# Shaping a minibinder against lumazine synthase

The surface this binder covers is a mostly helical patch on 6,7-dimethyl-8-ribityllumazine synthase from an Armatimonadota bacterium. A tryptophan and several aliphatic side chains lie among polar residues, beside a loop carrying an isoleucine and a histidine.

Target sequence: MSPKIEAVLNAEGFRLPIVASRWNEFVTNQLVEGAARALRMHGLQDPEVVWVPGTWEIPIVAHRLLEEGADGVVCVGCILQGATIHATQLSNAVAAALADLSLRMAKPITWGVLTCATQEEAIERAGMKMGNKGEEAALALVEVVCLRKGRTTHA

Starting binder sequence: SAREALKARLQVEDDEARATYAQFEDEADEIDARLKAATSKKKRAELEAELQDKLQQIEDILKIGIKVGIELFSA

Modelled complex:
Amino acid sequence: MSPKIEAVLNAEGFRLPIVASRWNEFVTNQLVEGAARALRMHGLQDPEVVWVPGTWEIPIVAHRLLEEGADGVVCVGCILQGATIHATQLSNAVAAALADLSLRMAKPITWGVLTCATQEEAIERAGMKMGNKGEEAALALVEVVCLRKGRTTHA
Amino acid sequence: SAREALKARLQVEDDEARATYAQFEDEADEIDARLKAATSKKKRAELEAELQDKLQQIEDILKIGIKVGIELFSA
Repeated sequence: MSPKIEAVLNAEGFRLPIVASRWNEFVTNQLVEGAARALRMHGLQDPEVVWVPGTWEIPIVAHRLLEEGADGVVCVGCILQGATIHATQLSNAVAAALADLSLRMAKPITWGVLTCATQEEAIERAGMKMGNKGEEAALALVEVVCLRKGRTTHA
Repeated sequence: SAREALKARLQVEDDEARATYAQFEDEADEIDARLKAATSKKKRAELEAELQDKLQQIEDILKIGIKVGIELFSA
């Protein structure tokens, strides 16, 4: 059997800010809480949260945080398709910018931004029946950062 | 200085991208309003195609504006 490299999920000592869009602040607050809880449970005391006005600012602020020494960033927000007819285009453009930024900076950025048809659907994915997308994105960030920083086991 | 000149140029590009996005947003809203008011199947199909073209322009300008904004903050 080939050896496996697995992350040891320990975020202690890392700087992993949460960037949160104010759009649909009720849902985004739940995503932030989910992300913050996941980071705290894996050893990152007092997770840093940076609120931005809108979608234009998410990748710009994420870039600045990475330049300033963050080890990675988790982005959360909520875009309702009924609130703007270009919700998909907005999501695509921001996600593409974050993917490019992550590669150029060689640092992980994880995506916890909901794009949902309705407020009810968004609530269900922010800590209700469908889990919490912010929590999921933060856990993914911890795993990738640990892999990149060598907090691993060789099985 | 050269850094100040670069930052000033990037600020102009950022302002222009935001203005273009706002213009495309208004145009998309206008097309959508006409689509919602249309009753002809042919007219609705034409407006749907027109809306899709505008939505693509919106995605393109968003990508440009975000890229310029990142460069502006790096200057």

The 75-residue binder meets this patch with two helices. Helix 1 lies against target Trp56, Glu57 and the loop residues Ile85 and His86, while helix 2 runs from that loop past target Ala93 to Ile60. Each candidate is made from the baseline, the best design so far, and compared with it. All structures and outcomes here are predictions, with no experiment behind them.

## 1. p.Arg18Ile

The p.Arg18Ile change seems to hurt predicted binding badly. Binder Arg18, on helix 1, rests against target Trp56 and forms a salt bridge with Glu57. Isoleucine has neither the charge nor the reach for that pairing, which may be why no reliable binding pose emerges. Arginine stays.

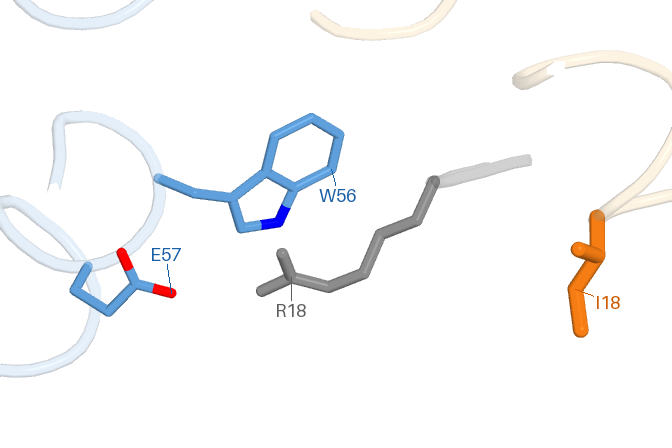
The p.Arg18Ile variant is overlaid on the earlier pose, with the old side chain gray, the new one orange, and target Trp56 and Glu57 blue. Here and below, any dashes link polar atoms that lie close in one sampled model; the text follows the consensus of the predictions, so the two can differ.

## 2. p.Glu25Lys

The p.Glu25Lys variant shows essentially unchanged predicted binding. Glutamate and lysine both lean on target His86 from helix 1, so the sign of the charge seems to matter little here. The baseline stands.

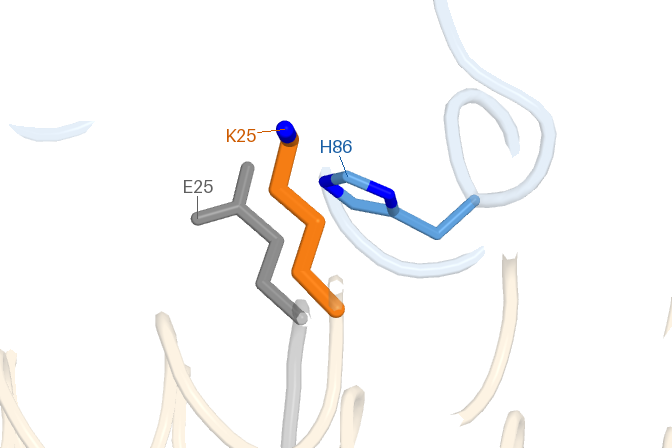
Mutation p.Glu25Lys is shown beside target His86.

## 3. p.Tyr21Trp/p.Ser74Leu

Set against the baseline, p.Tyr21Trp/p.Ser74Leu is predicted to fall far short. Binder Tyr21, on helix 1, contacts target Trp56 and hydrogen-bonds to His86, while Ser74, on helix 2, grazes target His63 and Glu67. The candidate cannot be placed with confidence and is dropped. Added bulk at either position could be responsible.

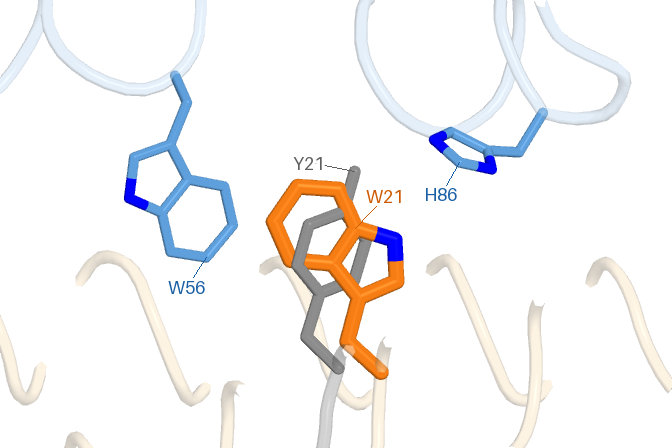
Mutation p.Tyr21Trp is shown with target Trp56 and His86.

## 4. p.Ile66Met

In the calculations, p.Ile66Met appears to be neutral. From helix 2, methionine covers the same target residues as isoleucine: Pro59, Ala93, Val94 and Ala97. A flexible nonpolar chain can presumably adapt to this hydrophobic surface, but the baseline keeps isoleucine.

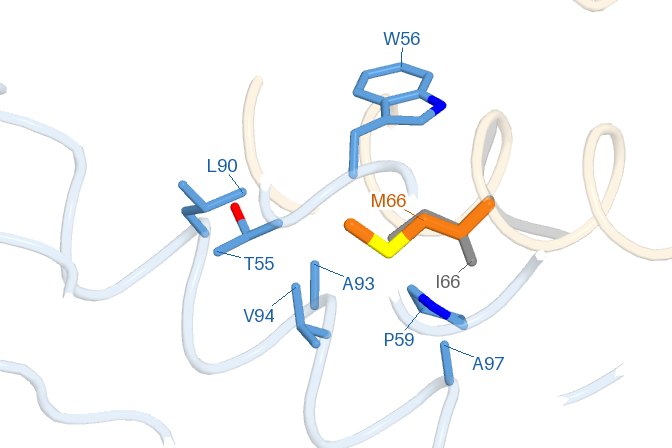
Mutation p.Ile66Met appears among target residues including Pro59, Ala93, Val94 and Ala97.

## 5. p.Ala17Lys/p.Leu55Ile

For this binder, p.Ala17Lys/p.Leu55Ile is predicted to hinder binding severely. Binder Ala17, on helix 1, only brushes target Trp56, whereas Leu55, on helix 2, sits against target His86 and Gln89. The pair yields no trustworthy pose and is discarded. Either the long, charged lysine or isoleucine's branching near the backbone might disturb the fit.

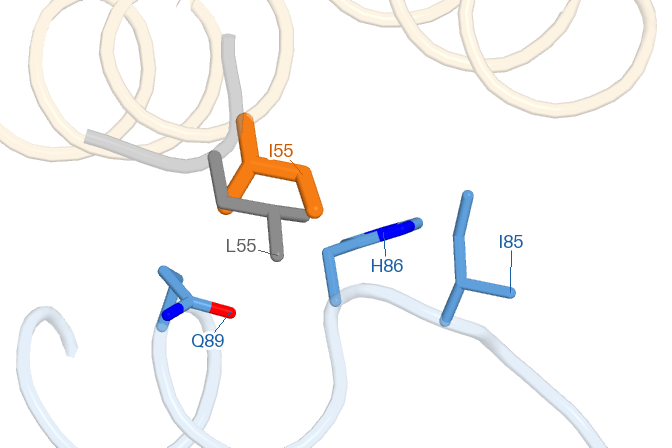
Mutation p.Leu55Ile is shown with target Ile85, His86 and Gln89.

## 6. p.Arg18Phe/p.Ile70Phe

The p.Arg18Phe/p.Ile70Phe change seems to do great harm to modelled binding. Phenylalanine cannot replace the salt bridge from binder Arg18 to target Glu57, and a ring may crowd the spot where Ile70, on helix 2, meets target Pro59, Ile60 and His63. With no dependable pose, the two effects cannot be separated. Neither mutation is kept.

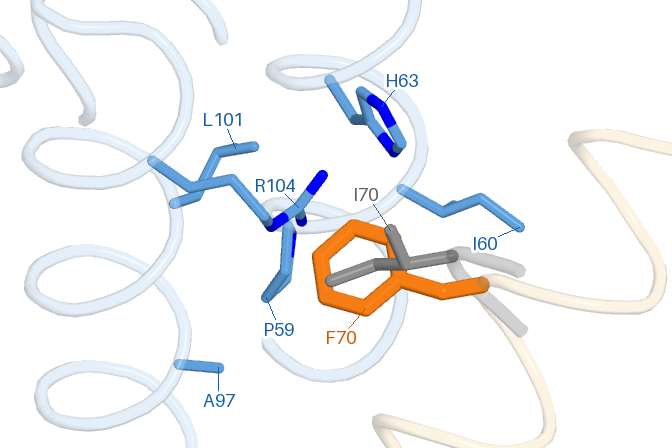
Mutation p.Ile70Phe appears among target residues including Pro59, Ile60 and His63.

## 7. p.Leu51Phe

The p.Leu51Phe variant shows reduced predicted binding. Leucine at this helix 2 position hardly reaches target Ile85, whereas phenylalanine settles against it. The added contact does not explain the decline, and leucine stays.

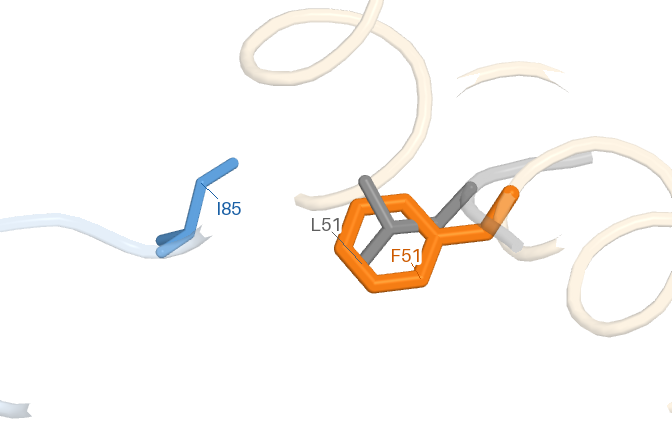
Mutation p.Leu51Phe is shown beside target Ile85.

## 8. p.Glu25Thr

Compared with the baseline, p.Glu25Thr is predicted to come out ahead. Threonine lies against target His86 just as glutamate does, so the contacts alone do not explain the gain. Since lysine makes little difference, a short, uncharged side chain may suit the loop better than a long one of either charge. Binder Thr25 is carried forward.

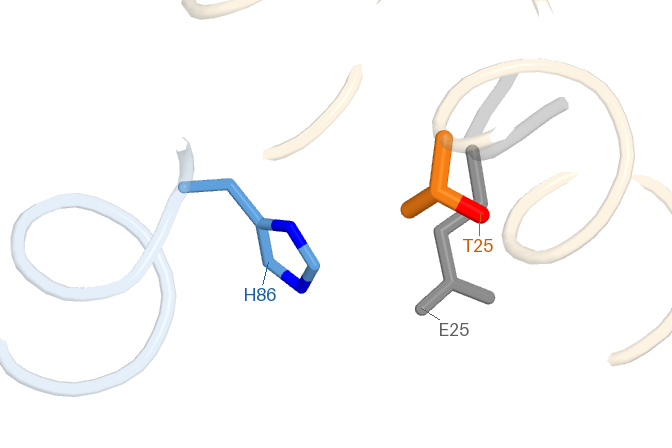
Mutation p.Glu25Thr is shown beside target His86.

## 9. p.Ile66Val

As modelled, p.Ile66Val appears to compromise binding severely. In the current baseline, binder Ile66 spans target Trp56, Pro59, Ala93 and Val94. Valine, one carbon smaller, holds Trp56 and Pro59 but loses the others. Given that methionine is tolerated, reach across this hydrophobic patch seems to be what counts. Isoleucine is retained.

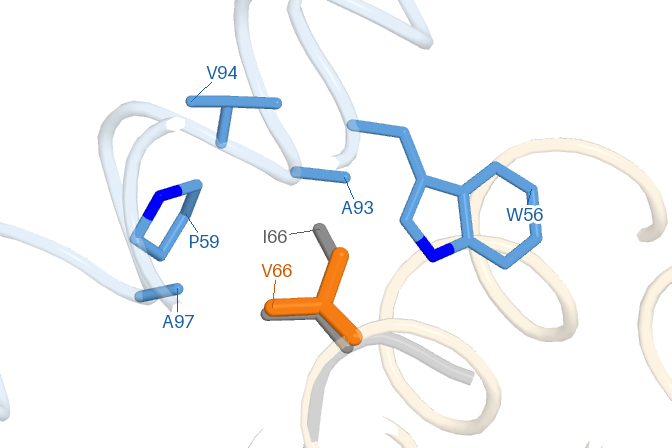
Mutation p.Ile66Val is shown with target Trp56, Pro59, Ala93, Val94 and Ala97.

## 10. p.Leu62Ile/p.Phe73Met

For this binder, p.Leu62Ile/p.Phe73Met is expected to help binding. Both mutations lie on helix 2. Binder Ile62 keeps leucine's contacts with target Trp56, Leu90 and Ala93. Binder Met73 stays on target Ile60 and packs against Arg64, replacing a backbone hydrogen bond to that residue. Between them, binder Ile66 gains target Ala97 and loses Ala93.

The helix may be seated more comfortably, though neither mutation can be credited alone. Both enter the baseline.

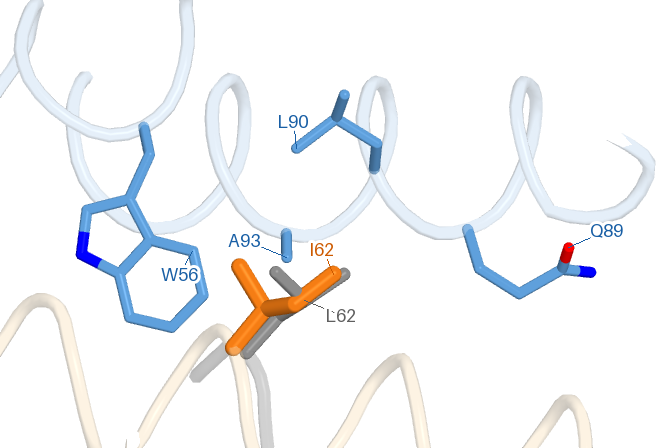
Mutation p.Leu62Ile is shown with target Trp56, Gln89, Leu90 and Ala93.

## 11. p.Tyr21Val

The p.Tyr21Val change seems to help predicted binding. Valine keeps the contact with target Trp56 but gives up tyrosine's packing and hydrogen bond with His86, and binder Leu55 also leaves that histidine. In exchange, binder Thr25 hydrogen-bonds to target His86, binder Ala28 meets target Ile85, and binder Glu59 hydrogen-bonds to target Asn92.

Removing the large ring plausibly lets both helices settle differently, making gains well beyond the mutated site. Binder Val21 is carried forward.

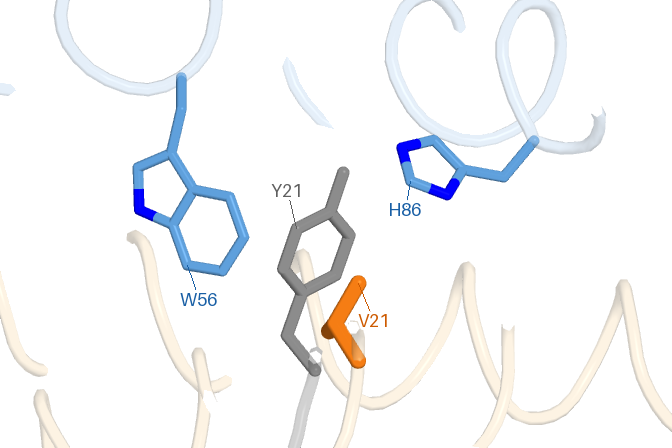
Mutation p.Tyr21Val is shown with target Trp56 and His86.

## 12. p.Ile58Phe/p.Ile66Phe

The p.Ile58Phe/p.Ile66Phe variant shows sharply reduced predicted binding. On helix 2, binder Ile58 touches target His86, and binder Ile66 now covers target Trp56, Pro59, Ala93, Val94 and Ala97. A rigid ring could overfill either site, but there is no convincing pose to say which. The baseline stands.

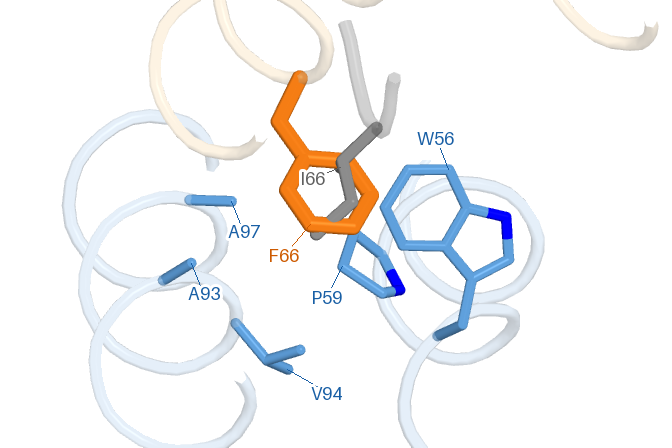
Mutation p.Ile66Phe is shown with target Trp56, Pro59, Ala93, Val94 and Ala97.

## 13. p.Glu59Ala

Against the baseline, p.Glu59Ala is computed to underperform. Binder Glu59, on helix 2, lies along target Gln89 and Asn92 and hydrogen-bonds to the latter, while alanine reaches only Gln89. Binder Lys63 also loses target Ala93, and binder Ile66 loses target Ala97, suggesting that glutamate helps hold the helix in place. It stays.

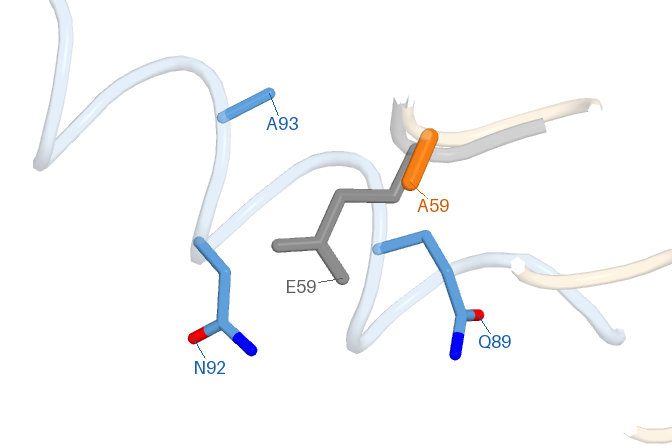
Mutation p.Glu59Ala is shown with target Gln89, Asn92 and Ala93.

## 14. p.Lys63Thr

By prediction, p.Lys63Thr appears to make little difference. Lysine rests on target Ala93 from helix 2, and threonine only skims it, so this contact probably contributes little. The baseline keeps lysine.

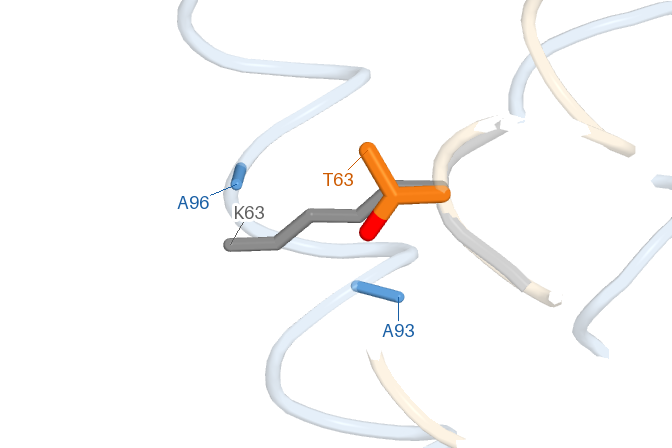
Mutation p.Lys63Thr is shown with target Ala93 and Ala96.

## 15. p.Ile58Leu

For this binder, p.Ile58Leu hinders predicted binding. Leucine all but loses the contact that isoleucine makes with target His86, and binder Ile66 slips off target Ala97. The two side chains are isomers, so shape probably matters more than size here. Isoleucine remains.

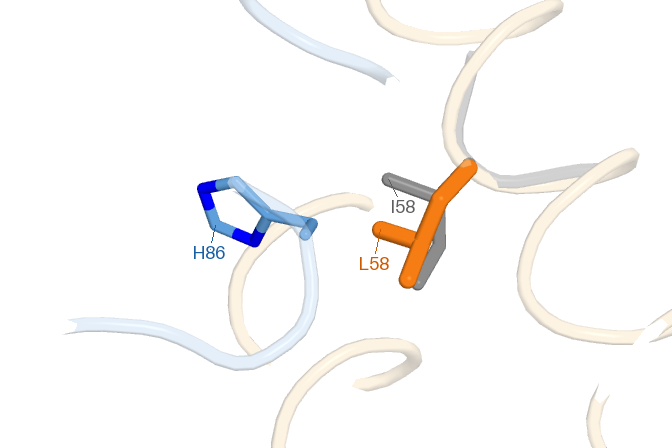
Mutation p.Ile58Leu is shown beside target His86.

## 16. p.Glu59Ile/p.Met73Trp

The p.Glu59Ile/p.Met73Trp change seems to hurt computed binding greatly. Isoleucine's side chain cannot hydrogen-bond to target Asn92, and tryptophan may be too bulky for methionine's place against target Ile60 and Arg64. The prediction offers no reliable arrangement for checking either idea, and the pair is set aside.

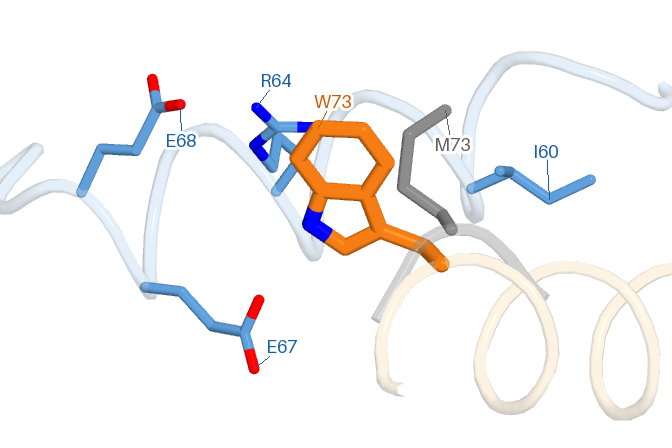
Mutation p.Met73Trp is overlaid on the earlier pose, with target Ile60, Arg64, Glu67 and Glu68.

## 17. p.Glu59Ser

The p.Glu59Ser variant shows weaker predicted binding. Like alanine, serine retains target Gln89 but loses Asn92, and binder Ile66 again parts from target Ala97. A polar group apparently is not enough without the length to reach its partner. Glutamate is retained.

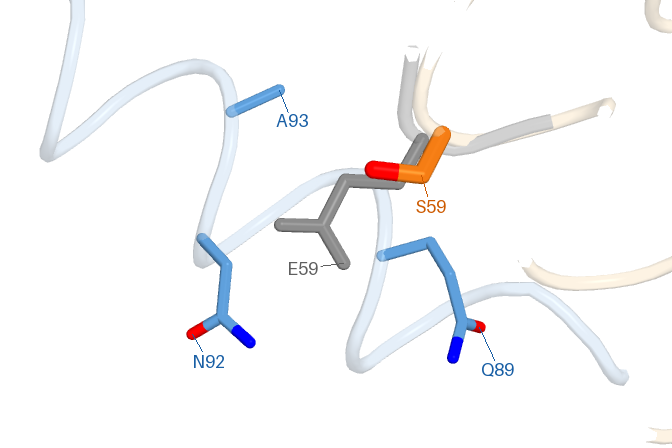
Mutation p.Glu59Ser is shown with target Gln89, Asn92 and Ala93.

## 18. p.Phe24Leu

Set beside the baseline, p.Phe24Leu is predicted to roughly match it. Neither side chain at this helix 1 position makes a lasting contact with the target, which fits the lack of effect. The mutation is not adopted.

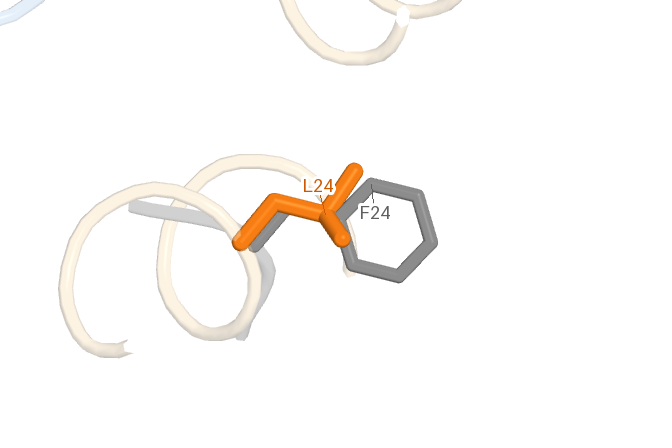
Mutation p.Phe24Leu is shown with no target residue near enough to draw.

## 19. p.Gly69Ala

In the model, p.Gly69Ala appears to compromise binding heavily. Glycine and alanine both make only glancing contact with target Ile60 from helix 2, yet binder Ile66 loses target Trp56 and binder Met73 loses target Ile60. Alanine usually favors a helix, but here its methyl group may prevent a close approach. Glycine stays.

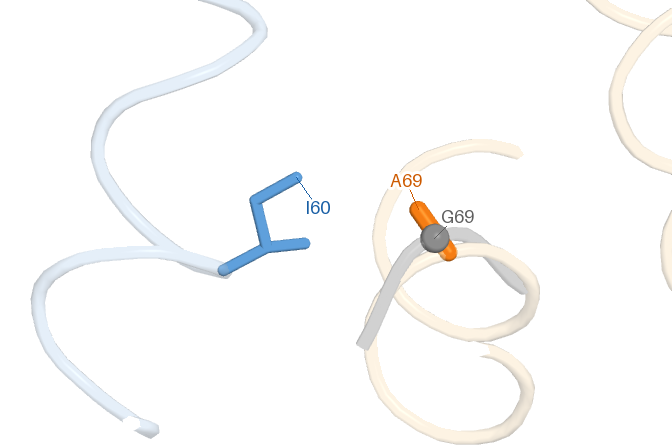
Mutation p.Gly69Ala is shown beside target Ile60.

## The final design and what the target favors

The best design is candidate 11, which carries p.Tyr21Val/p.Glu25Thr/p.Leu62Ile/p.Phe73Met. It is predicted to bind far better than the starting design, and its interface is modelled with confidence.

Final binder sequence: SAREALKARLQVEDDEARATVAQFTDEADEIDARLKAATSKKKRAELEAELQDKLQQIEDIIKIGIKVGIELMSA

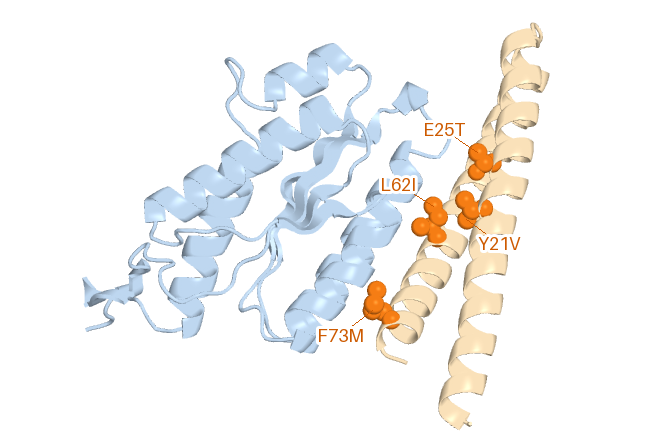
The whole final complex is shown with the target pale blue, the binder pale orange, and side chains that differ from the start as orange spheres.

The predictions favor an aliphatic stripe along binder helix 2. Ile62 covers target Trp56, Leu90 and Ala93, while Ile70 and Met73 share target Ile60, although the gain from Ile62 and Met73 is seen only as a pair. Binder position 66 needs a nonpolar chain long enough to span target Pro59 and Val94, which isoleucine and methionine do and valine does not. Glycine is preferred to alanine at 69.

Around that stripe, the predictions favor polar side chains with reach: binder Arg18 for target Glu57, and binder Glu59 for target Asn92. Near target Trp56 and the loop they prefer compact, branched residues, with binder Val21 on the tryptophan and Thr25 and Ile58 on target His86. Binder Ala28, Asp32 and Leu55 cover target Ile85, and positions 24 and 63 tolerate the substitutions tried.

The modelled results argue against removing the salt bridge, shortening binder residue 59 or 66, moving the branch at 58, or enlarging 69. They also suggest caution with new aromatic side chains, since every candidate introducing one fares worse, though only p.Leu51Phe tests such a change alone.